# Mutations in a nanobody designed against a DUF3783 domain-containing protein

The target is a DUF3783 domain-containing protein from the Terrabacteria group.

Target sequence: MKAHIVREPRCALLWRFDSSSAGYEAVERAAHACGVKLRLVGNAELGGIVGDLCAGKAAPAFAPLIAVPERPALIVSGLSHQTGELGRFIDLVRESGADLPLRAMVTPTSKGWTLSALLLELNREHDAVSEGGNP

Starting nanobody, numbered sequentially along the chain: QVQLVESGGGLVQPGGSLRLSCAASGISSFIEQWGWYRQAPGKQRELVARSRTGGRTDYADSVKGRFTISRDNDKSTVYLQMNSLKPEDTAVYYCNIIYFRGFMLDRRTSWGQGTQVTVSS

Predicted structure:
């Protein structure tokens, strides 16, 4: 009776943040402590579906011709917010001092977005908050 | 836009009971923590009770055994059952939440407007 149970991959995508970035080792330790597999993503992955990337699948051979955020991003899949494990992972990452100003969880809706679409939306939301919101 | 509405305050005699409610609306993600705070005239706002993800609760020493925090996630509502009320419990009671907005993992805090609780003979 478990043929329809789908477990979301425990994964975090890192955009514009890699082994040369300050705090990378601490982010690796946080991911390891939380059972999260890290995946570095770049321009080659921008056309990939977020859920597929989190599952380890290759992105299509495609490079979008649109502007994408320069801000580093962390996109987290598969951790439960209700048990507190998602909050724990985010706390460990923030305590590391790593410069990851864009942070998102993968939702049933965003799972189907391209990486580029998710990054652009996350960046718009970040800009709105940083400017103090509306107008 | 997040809104918190407290209700259930009022005037009660010492030894009595009240149940406060706080309903959240405008949340597009999940609430990581609910809190009840109180502020008596001339005093600083203090934590009364909080309910965190994972089911952990914390209480101020002055209310342990008398107050119980609980929540109904389906209604996005938190409760504070206050029993054996004393005059020193008189205060404006505020609820607050810590939450994430949408899919973003930036914590935010919102406060209610408060509800008056008066314990007087």
């Amino acid at each position: 009776m478990k043929a329809h149970i789908v477990r979301e991959p425990r994964c975090a995508l890192l955009w514009r943040f890699d082994s040369s970035s300050a705090g990378y080792e601490a982010v690796e330790r946080a991911a390891h402590a939380c059972g999260v597999k890290l995946r570095l993503v770049g321009n080659a992955e921008l056309g990939g579906i977020v859920g597929d990337l989190c599952a380890g699948k290759a992105a299509p051979a495609f490079a979008p011709l649109i502007a994408v955020p320069e801000r580093p991003a962390l996109i987290v899949s598969g951790l439960s917010h209700q048990t507190g494990e998602l909050g724990r992972f985010i706390d460990l990452v923030r305590e590391s001092g790593a410069d990851l100003p864009l942070r998102a969880m993968v939702t049933p809706t965003s799972k189907g977005w391209t990486l580029s679409a998710l990054l652009l939306e996350l960046n718009r939301e970040h800009d709105a908050v940083s400017e103090g919101g509306n107008p | 836009q997040v809104q918190l509405v407290e209700s259930g305050g009022g005037l009660v005699q010492p030894g009595g009971s009240l149940r406060l409610s706080c309903a959240a609306s405008g949340i597009s993600s999940f609430i990581e923590q609910w809190g009840w705070y109180r502020q008596a005239p001339g005093k600083q706002r203090e934590l009364v009770a909080r309910s965190r993800t994972g089911g952990r609760t914390d209480y101020a020493d002055s209310v342990k055994g008398r107050f119980t925090i609980s929540r109904d996630n389906d209604k996005s509502t938190v409760y504070l059952q206050m029993n054996s009320l004393k005059p020193e419990d008189t205060a404006v009671y505020y609820c607050n939440i810590i939450y994430f907005r949408g899919f973003m993992l930036d914590r935010r805090t919102s406060w209610g407007q408060g509800t008056q609780v008066t314990v007087s003979s």

No experimental measurements are used: all structures and binding effects are computational predictions.

Round 1. With p.Arg101Asn + p.Leu105Val, the predicted association with the target deteriorates sharply. In the starting binder's CDR3, Arg101 forms a salt bridge with target Glu125. Binder Leu105 lies against target Val76, Leu86, Ile90 and the Arg103–Met105 strand, and makes a backbone hydrogen bond to Arg103. Asparagine removes the charge and valine shortens the hydrophobic reach, but the variant cannot be placed reliably, and either change could be responsible.

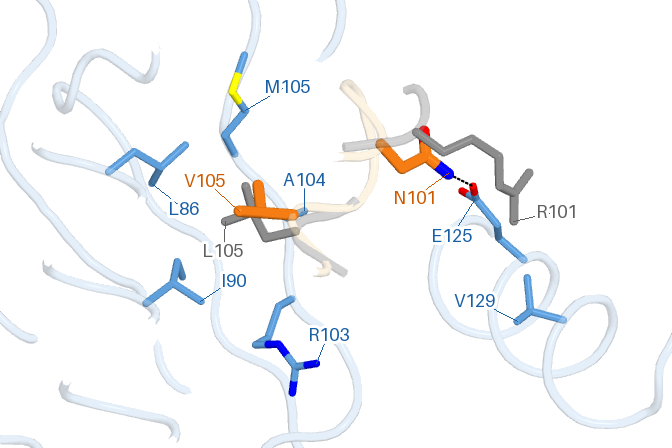
Mutations p.Arg101Asn + p.Leu105Val with target Leu86, Ile90, Arg103–Met105 and Glu125, showing old side chains in gray, new ones in orange and target residues in blue. Dashes in these pictures mark polar contacts in a single prediction; the text follows the consensus of the predictions, so the two can differ.

Round 2. By prediction, p.Asp106Pro is a large loss for binding. Asp106 in the binder's CDR3 pairs with the positive charge of target Arg103, whereas the proline variant has no dependable binding mode. Proline cannot form that salt bridge and also constrains the backbone next to binder Leu105, so both charge and loop shape may contribute.

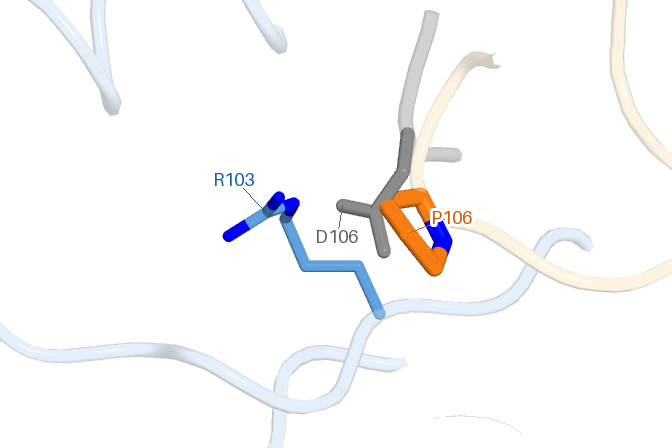
Mutation p.Asp106Pro with target Arg103.

Round 3. Relative to the best design so far, p.Leu105Lys greatly weakens the predicted association. The binder's leucine occupies a largely nonpolar site between a target helix and strands, and with lysine the model does not settle on a complex. Burying a charge among target Val76, Leu86 and Ile90 is probably costly.

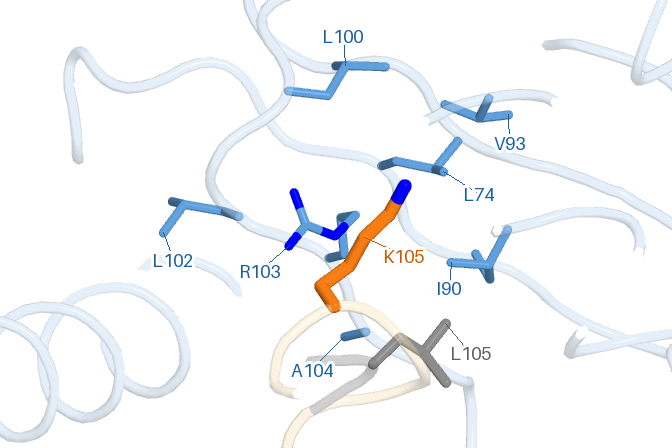
The p.Leu105Lys variant laid onto the earlier design's pose, with target residues including Ile90, Val93, Leu102, Arg103 and Ala104.

Round 4. The variant p.Phe30Ile + p.Phe103Leu shows a large drop in predicted affinity. Binder Phe30, in CDR1, rests on target His81, Leu86 and Met105. Binder Phe103, in CDR3, contacts target Ala104, Glu121 and Leu122 and bonds through its backbone to Met105. Both replacements stay hydrophobic but offer less surface than a ring. The variant's placement is uncertain, and their effects cannot be separated.

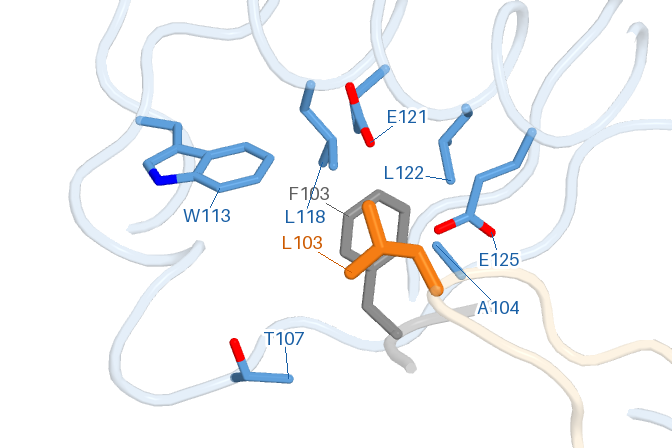
Mutation p.Phe103Leu with target Ala104, Trp113, Leu118, Glu121, Leu122 and Glu125.

Round 5. For p.Asp106Glu + p.Arg108Lys, the computed affinity is much lower than that of the best design so far. These CDR3 mutations preserve charge at binder Asp106, which bridges to target Arg103, and at binder Arg108, which leans on target Val129. Even so, no trustworthy complex emerges. Side-chain length or shape may matter at one or both positions.

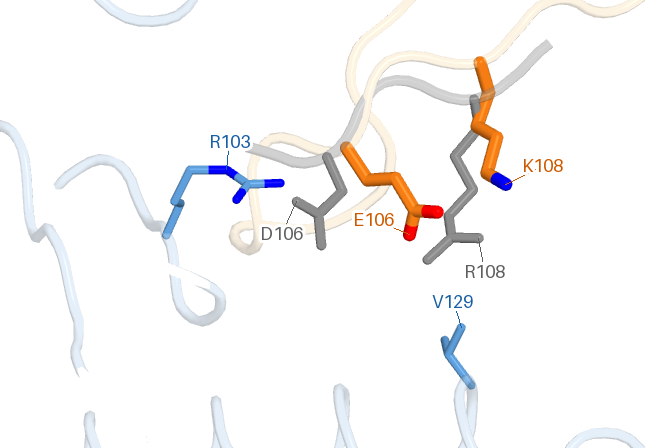
Mutations p.Asp106Glu + p.Arg108Lys with target Arg103 and Val129.

Round 6. With p.Phe30Leu + p.Met104Arg, the predicted association improves, and both mutations are carried forward. Binder Met104 contacts only target Glu125, while arginine extends along the target helix over Leu122, Glu125 and His126 and hydrogen-bonds to the Leu122 backbone. A long, positive side chain plausibly suits this acidic helix. Binder Leu30 keeps target His81 and Met105 but releases Leu86. Elsewhere, binder Ile31 gains a backbone hydrogen bond to target His81, binder Thr53 meets target Gln82, and binder Arg101 loses its salt bridge. Neither mutation can be credited alone.

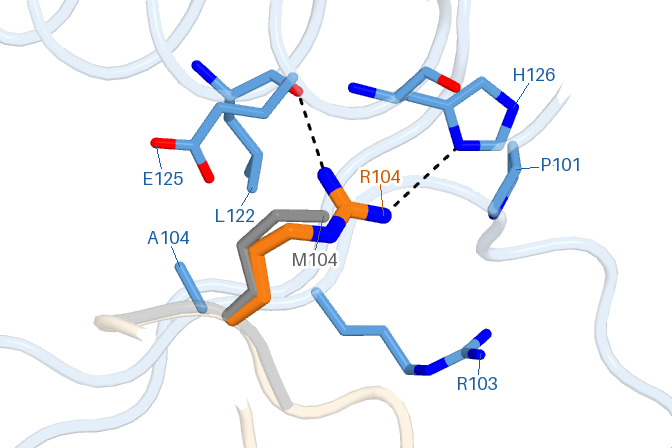
Mutation p.Met104Arg with target Arg103, Ala104, Leu122, Glu125 and His126.

Round 7. In the model, p.Glu32Phe is a large loss for binding. Glu32 in the binder's CDR1 only grazes target His81 and Gly87, and phenylalanine sits just as loosely by His81 and Asp91. Binder Arg104 loses its packing on target Leu122, and binder Arg107 its hydrogen bond to the target Gly87 backbone. New contacts, from binder Phe100 to target Gly87 and binder Arg107 to target Arg94, apparently do not compensate. The ring may disturb neighboring residues while adding little itself.

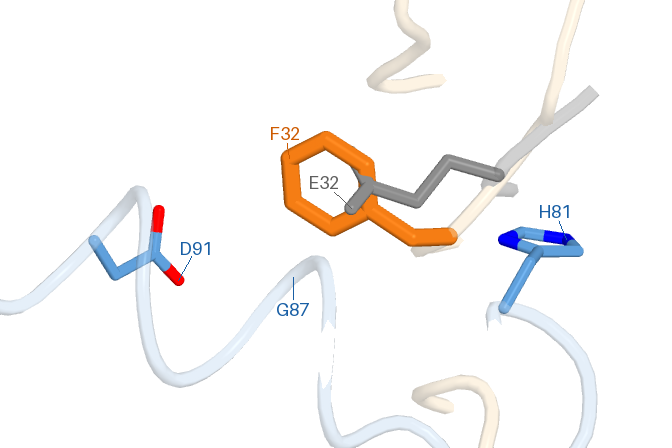
Mutation p.Glu32Phe with target His81, Gly87 and Asp91.

Round 8. Compared with the best design so far, p.Arg104Gly + p.Leu105Val markedly weakens the predicted association. Glycine removes the binder side chain that covers target Leu122, Glu125 and His126, while valine shortens the one reaching toward target Val76 and Ile90. The variant has no well-defined position on the target. Valine also features in the loss in round 1, which makes it suspect without isolating it.

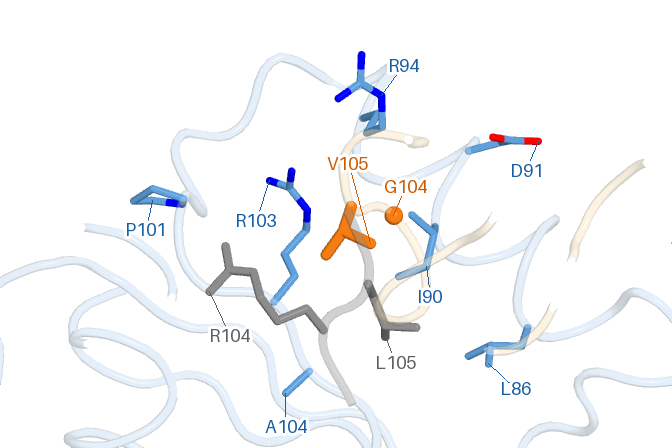
The p.Arg104Gly + p.Leu105Val variant laid onto the earlier design's pose, with target Leu86, Ile90, Arg94, Arg103 and Ala104.

Round 9. The variant p.Leu30Ile + p.Gly102Glu has lower predicted affinity. Binder Ile30 retains leucine's contacts with target His81 and Met105, and Glu102 in CDR3, like glycine, only brushes target Met105. Binder Arg101 and Arg104 gain salt bridges to target Glu125 and Glu121, respectively, and binder Phe103 trades target Ala104 for Trp113. These contacts do not explain the decline, and extra salt bridges evidently need not mean a better design.

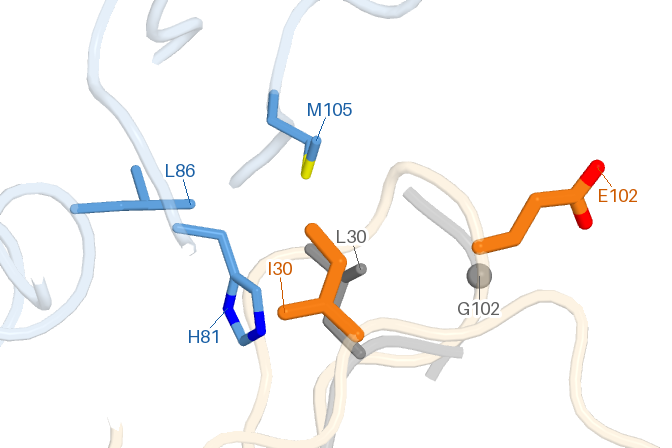
Mutations p.Leu30Ile + p.Gly102Glu with target His81, Leu86 and Met105.

Round 10. For p.Leu105Ser + p.Arg107Glu, the expected affinity falls far below that of the best design so far. Serine puts a small polar group in the hydrophobic site of binder Leu105. Binder Arg107, also in CDR3, forms a salt bridge with target Asp91 and hydrogen-bonds to the Gly87 backbone, though it lies near the like-charged Arg94. Glutamate might suit Arg94 but would repel Asp91. No reliable arrangement is found, and either mutation could account for that.

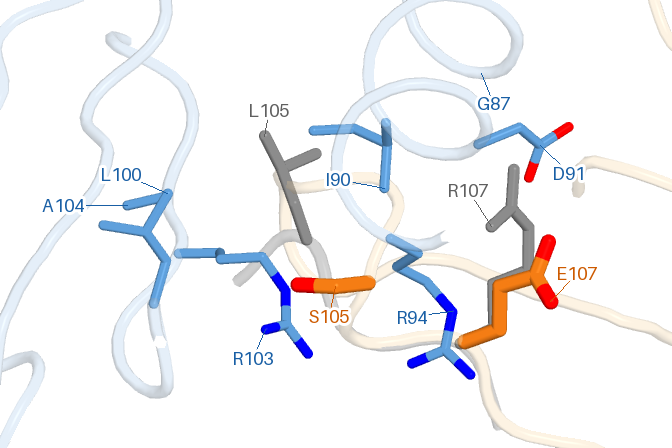
The p.Leu105Ser + p.Arg107Glu variant laid onto the earlier design's pose, with target Gly87, Ile90, Asp91, Arg94 and Arg103.

Round 11. With p.Gly102Ile, the predicted association improves greatly, and the mutation is carried forward. Where glycine scarcely reaches the target, binder Ile102 packs against target Thr107 and takes over the backbone hydrogen bond to target Met105 from binder Phe103. A β-branched hydrophobic residue favors an extended backbone and may steady CDR3 against the target strand, a benefit not seen with glutamate here. Binder Thr53 leaves target His81 and gains Thr83 and Gly84, binder Phe100 gains target Leu86, and binder Ile31 loses its bond to His81.

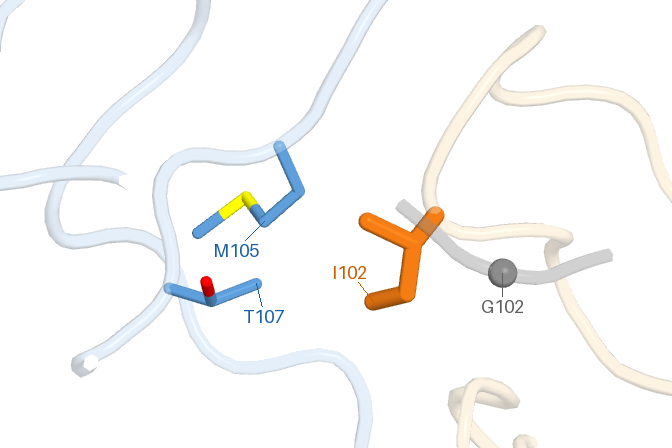
Mutation p.Gly102Ile with target Met105 and Thr107.

Round 12. On this new background, p.Glu32Phe is predicted to be a large loss for binding. The ring again makes only glancing contact, now with target His81 and Gly84. Binder Thr53 comes away from target Gly84, and binder Phe100 from target Leu86. As in round 7, the cost seems to be indirect, falling on other parts of the interface.

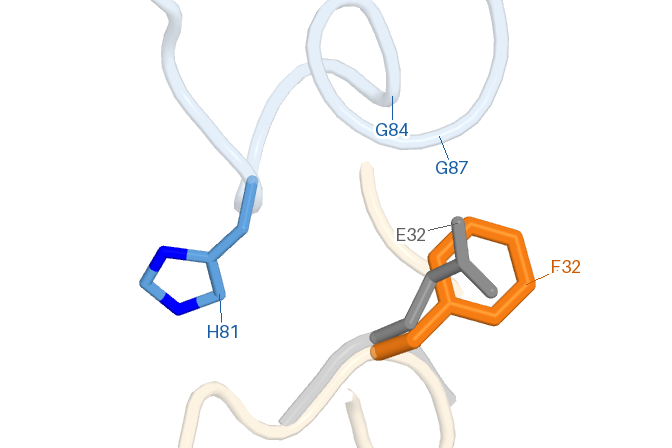
Mutation p.Glu32Phe with target His81, Gly84 and Gly87.

Round 13. Relative to the best design so far, p.Gly54Leu weakens the modelled association. Gly54 in the binder's CDR2 makes a backbone hydrogen bond with Gln82 in a target loop. Leucine loses this bond and rests on target Thr83 instead. Glycine's small size and backbone freedom may allow a closer fit between the loops.

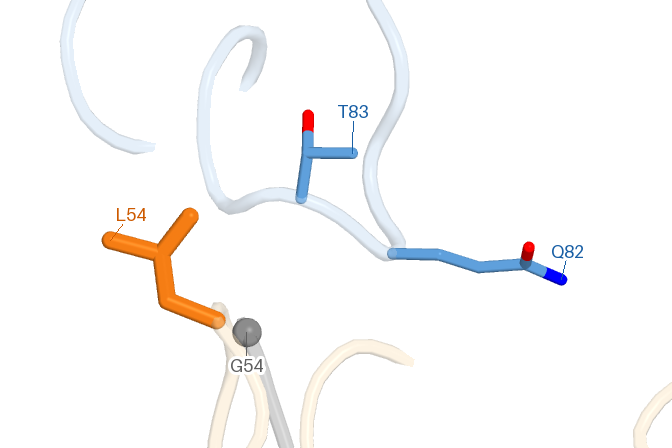
Mutation p.Gly54Leu with target Gln82 and Thr83.

Round 14. The variant p.Gly54Glu + p.Phe100Trp shows a loss of predicted affinity. Binder Glu54 keeps the backbone bond to target Gln82 and adds contact with Thr83. In CDR3, Trp100 covers the same target residues as phenylalanine, namely Leu86, Gly87 and Ile90, and binder Leu105 regains target Leu86. The contacts offer no explanation for the loss, which cannot be assigned to either mutation.

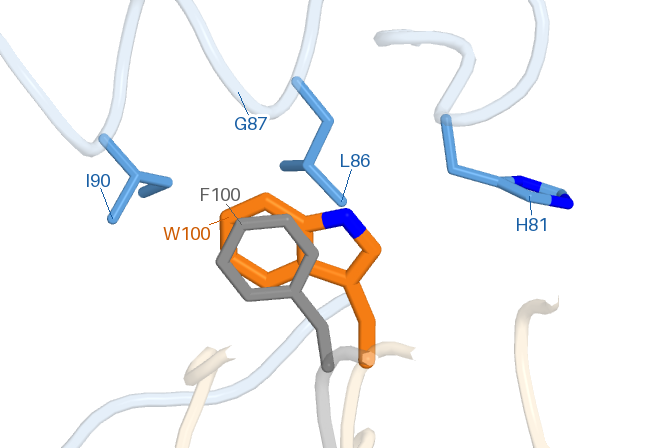
Mutation p.Phe100Trp with target His81, Leu86, Gly87 and Ile90.

Round 15. For p.Phe103Arg, the computed affinity is about the same as that of the best design so far, which retains phenylalanine. The binder's ring lies against target Ala104, Trp113, Glu121, Leu122 and Glu125. Arginine keeps all but Ala104 and forms salt bridges with both glutamates, while binder Arg107 is no longer close to target Arg94. At this partly nonpolar, partly acidic site, charge pairing may offset the loss of aromatic packing.

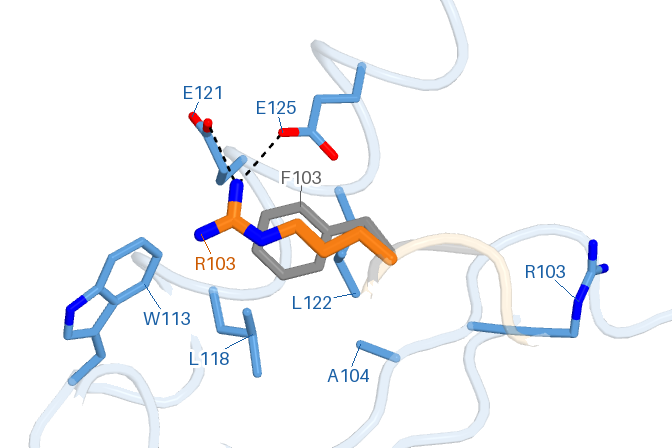
Mutation p.Phe103Arg with target Ala104, Trp113, Glu121, Leu122 and Glu125.

Round 16. With p.Leu30Trp, the predicted association deteriorates sharply. Tryptophan meets the same target residues as binder Leu30, His81 and Met105, but binder Phe103 loses contact with target Trp113. The larger ring may displace CDR3, although that change only partly explains so large an effect.

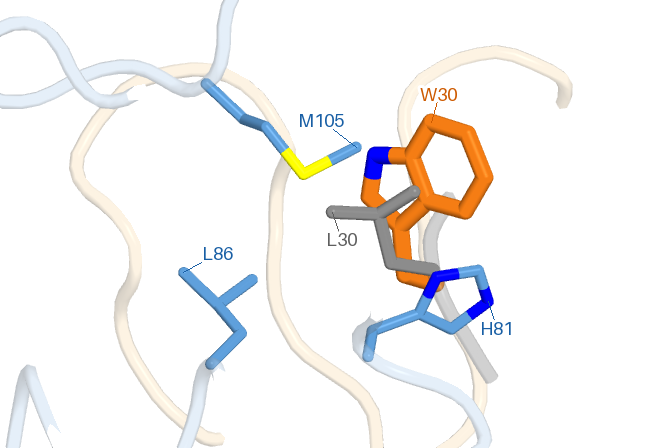
Mutation p.Leu30Trp with target His81, Leu86 and Met105.

Round 17. By prediction, p.Leu30Val + p.Gly54Ala is a large loss for binding. Binder Val30 keeps target Met105 but no longer reaches His81, and binder Ala54 gives up the bond to target Gln82 without any lasting contact in return. Binder Thr53 also loses target Gly84, and binder Phe103 loses target Trp113. The hold on the target's His81–Gly84 loop appears to loosen, though each mutation's share is unknown.

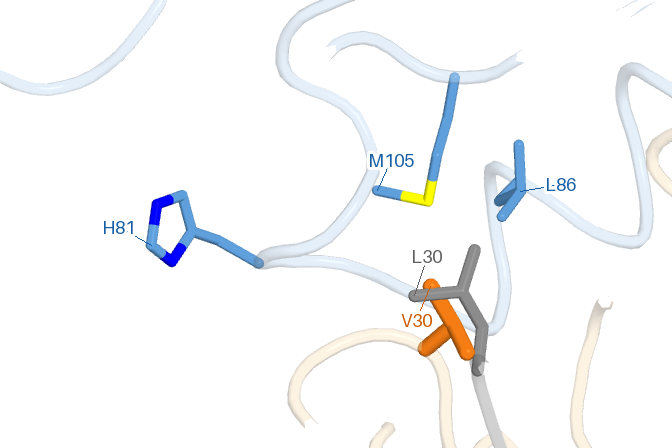
Mutation p.Leu30Val with target His81, Leu86 and Met105.

The best design overall is that of round 11, carrying p.Phe30Leu + p.Gly102Ile + p.Met104Arg. It is predicted to bind far better than the starting nanobody, and its interface is modelled with confidence.

Final sequence: QVQLVESGGGLVQPGGSLRLSCAASGISSLIEQWGWYRQAPGKQRELVARSRTGGRTDYADSVKGRFTISRDNDKSTVYLQMNSLKPEDTAVYYCNIIYFRIFRLDRRTSWGQGTQVTVSS

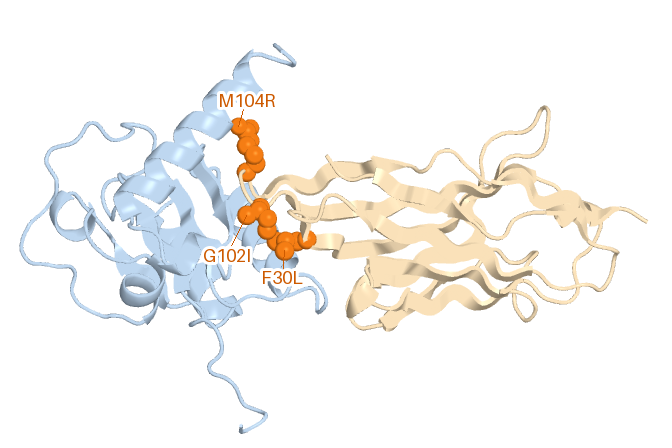
The final complex, with the target in pale blue, the binder in pale orange and side chains that differ from the start as orange spheres.

The predictions favor a CDR3 that pairs its backbone with the target's Arg103–Met105 strand and presents hydrophobic side chains around it. Binder Ile102, against target Thr107, is the only gain traced to a single mutation. Binder Leu105 fills the site by target Val76 and Ile90, and every variant with a shorter or charged residue there fares much worse. Binder Phe100 covers target Leu86, Gly87 and Ile90.

Toward the target's acidic helix, binder position 103 accepts phenylalanine or arginine. Arginine is favored at binder position 104, although in the final model it bonds through its backbone to target Arg103, lies near that residue's like charge and packs on Val129, so its earlier helix contacts are not a fixed requirement. Binder Arg107 supplies a positive partner for target Asp91.

At the target's His81–Gly84 loop, the models prefer a medium-sized hydrophobic residue, leucine, at binder position 30 and glycine at 54, with binder Thr53 and framework Asn73 also contacting target Gln82. They disfavor tryptophan at binder position 30, phenylalanine at 32, leucine at 54, lysine at 105 and proline at 106, and they give no consistent reward for added bulk or extra salt bridges.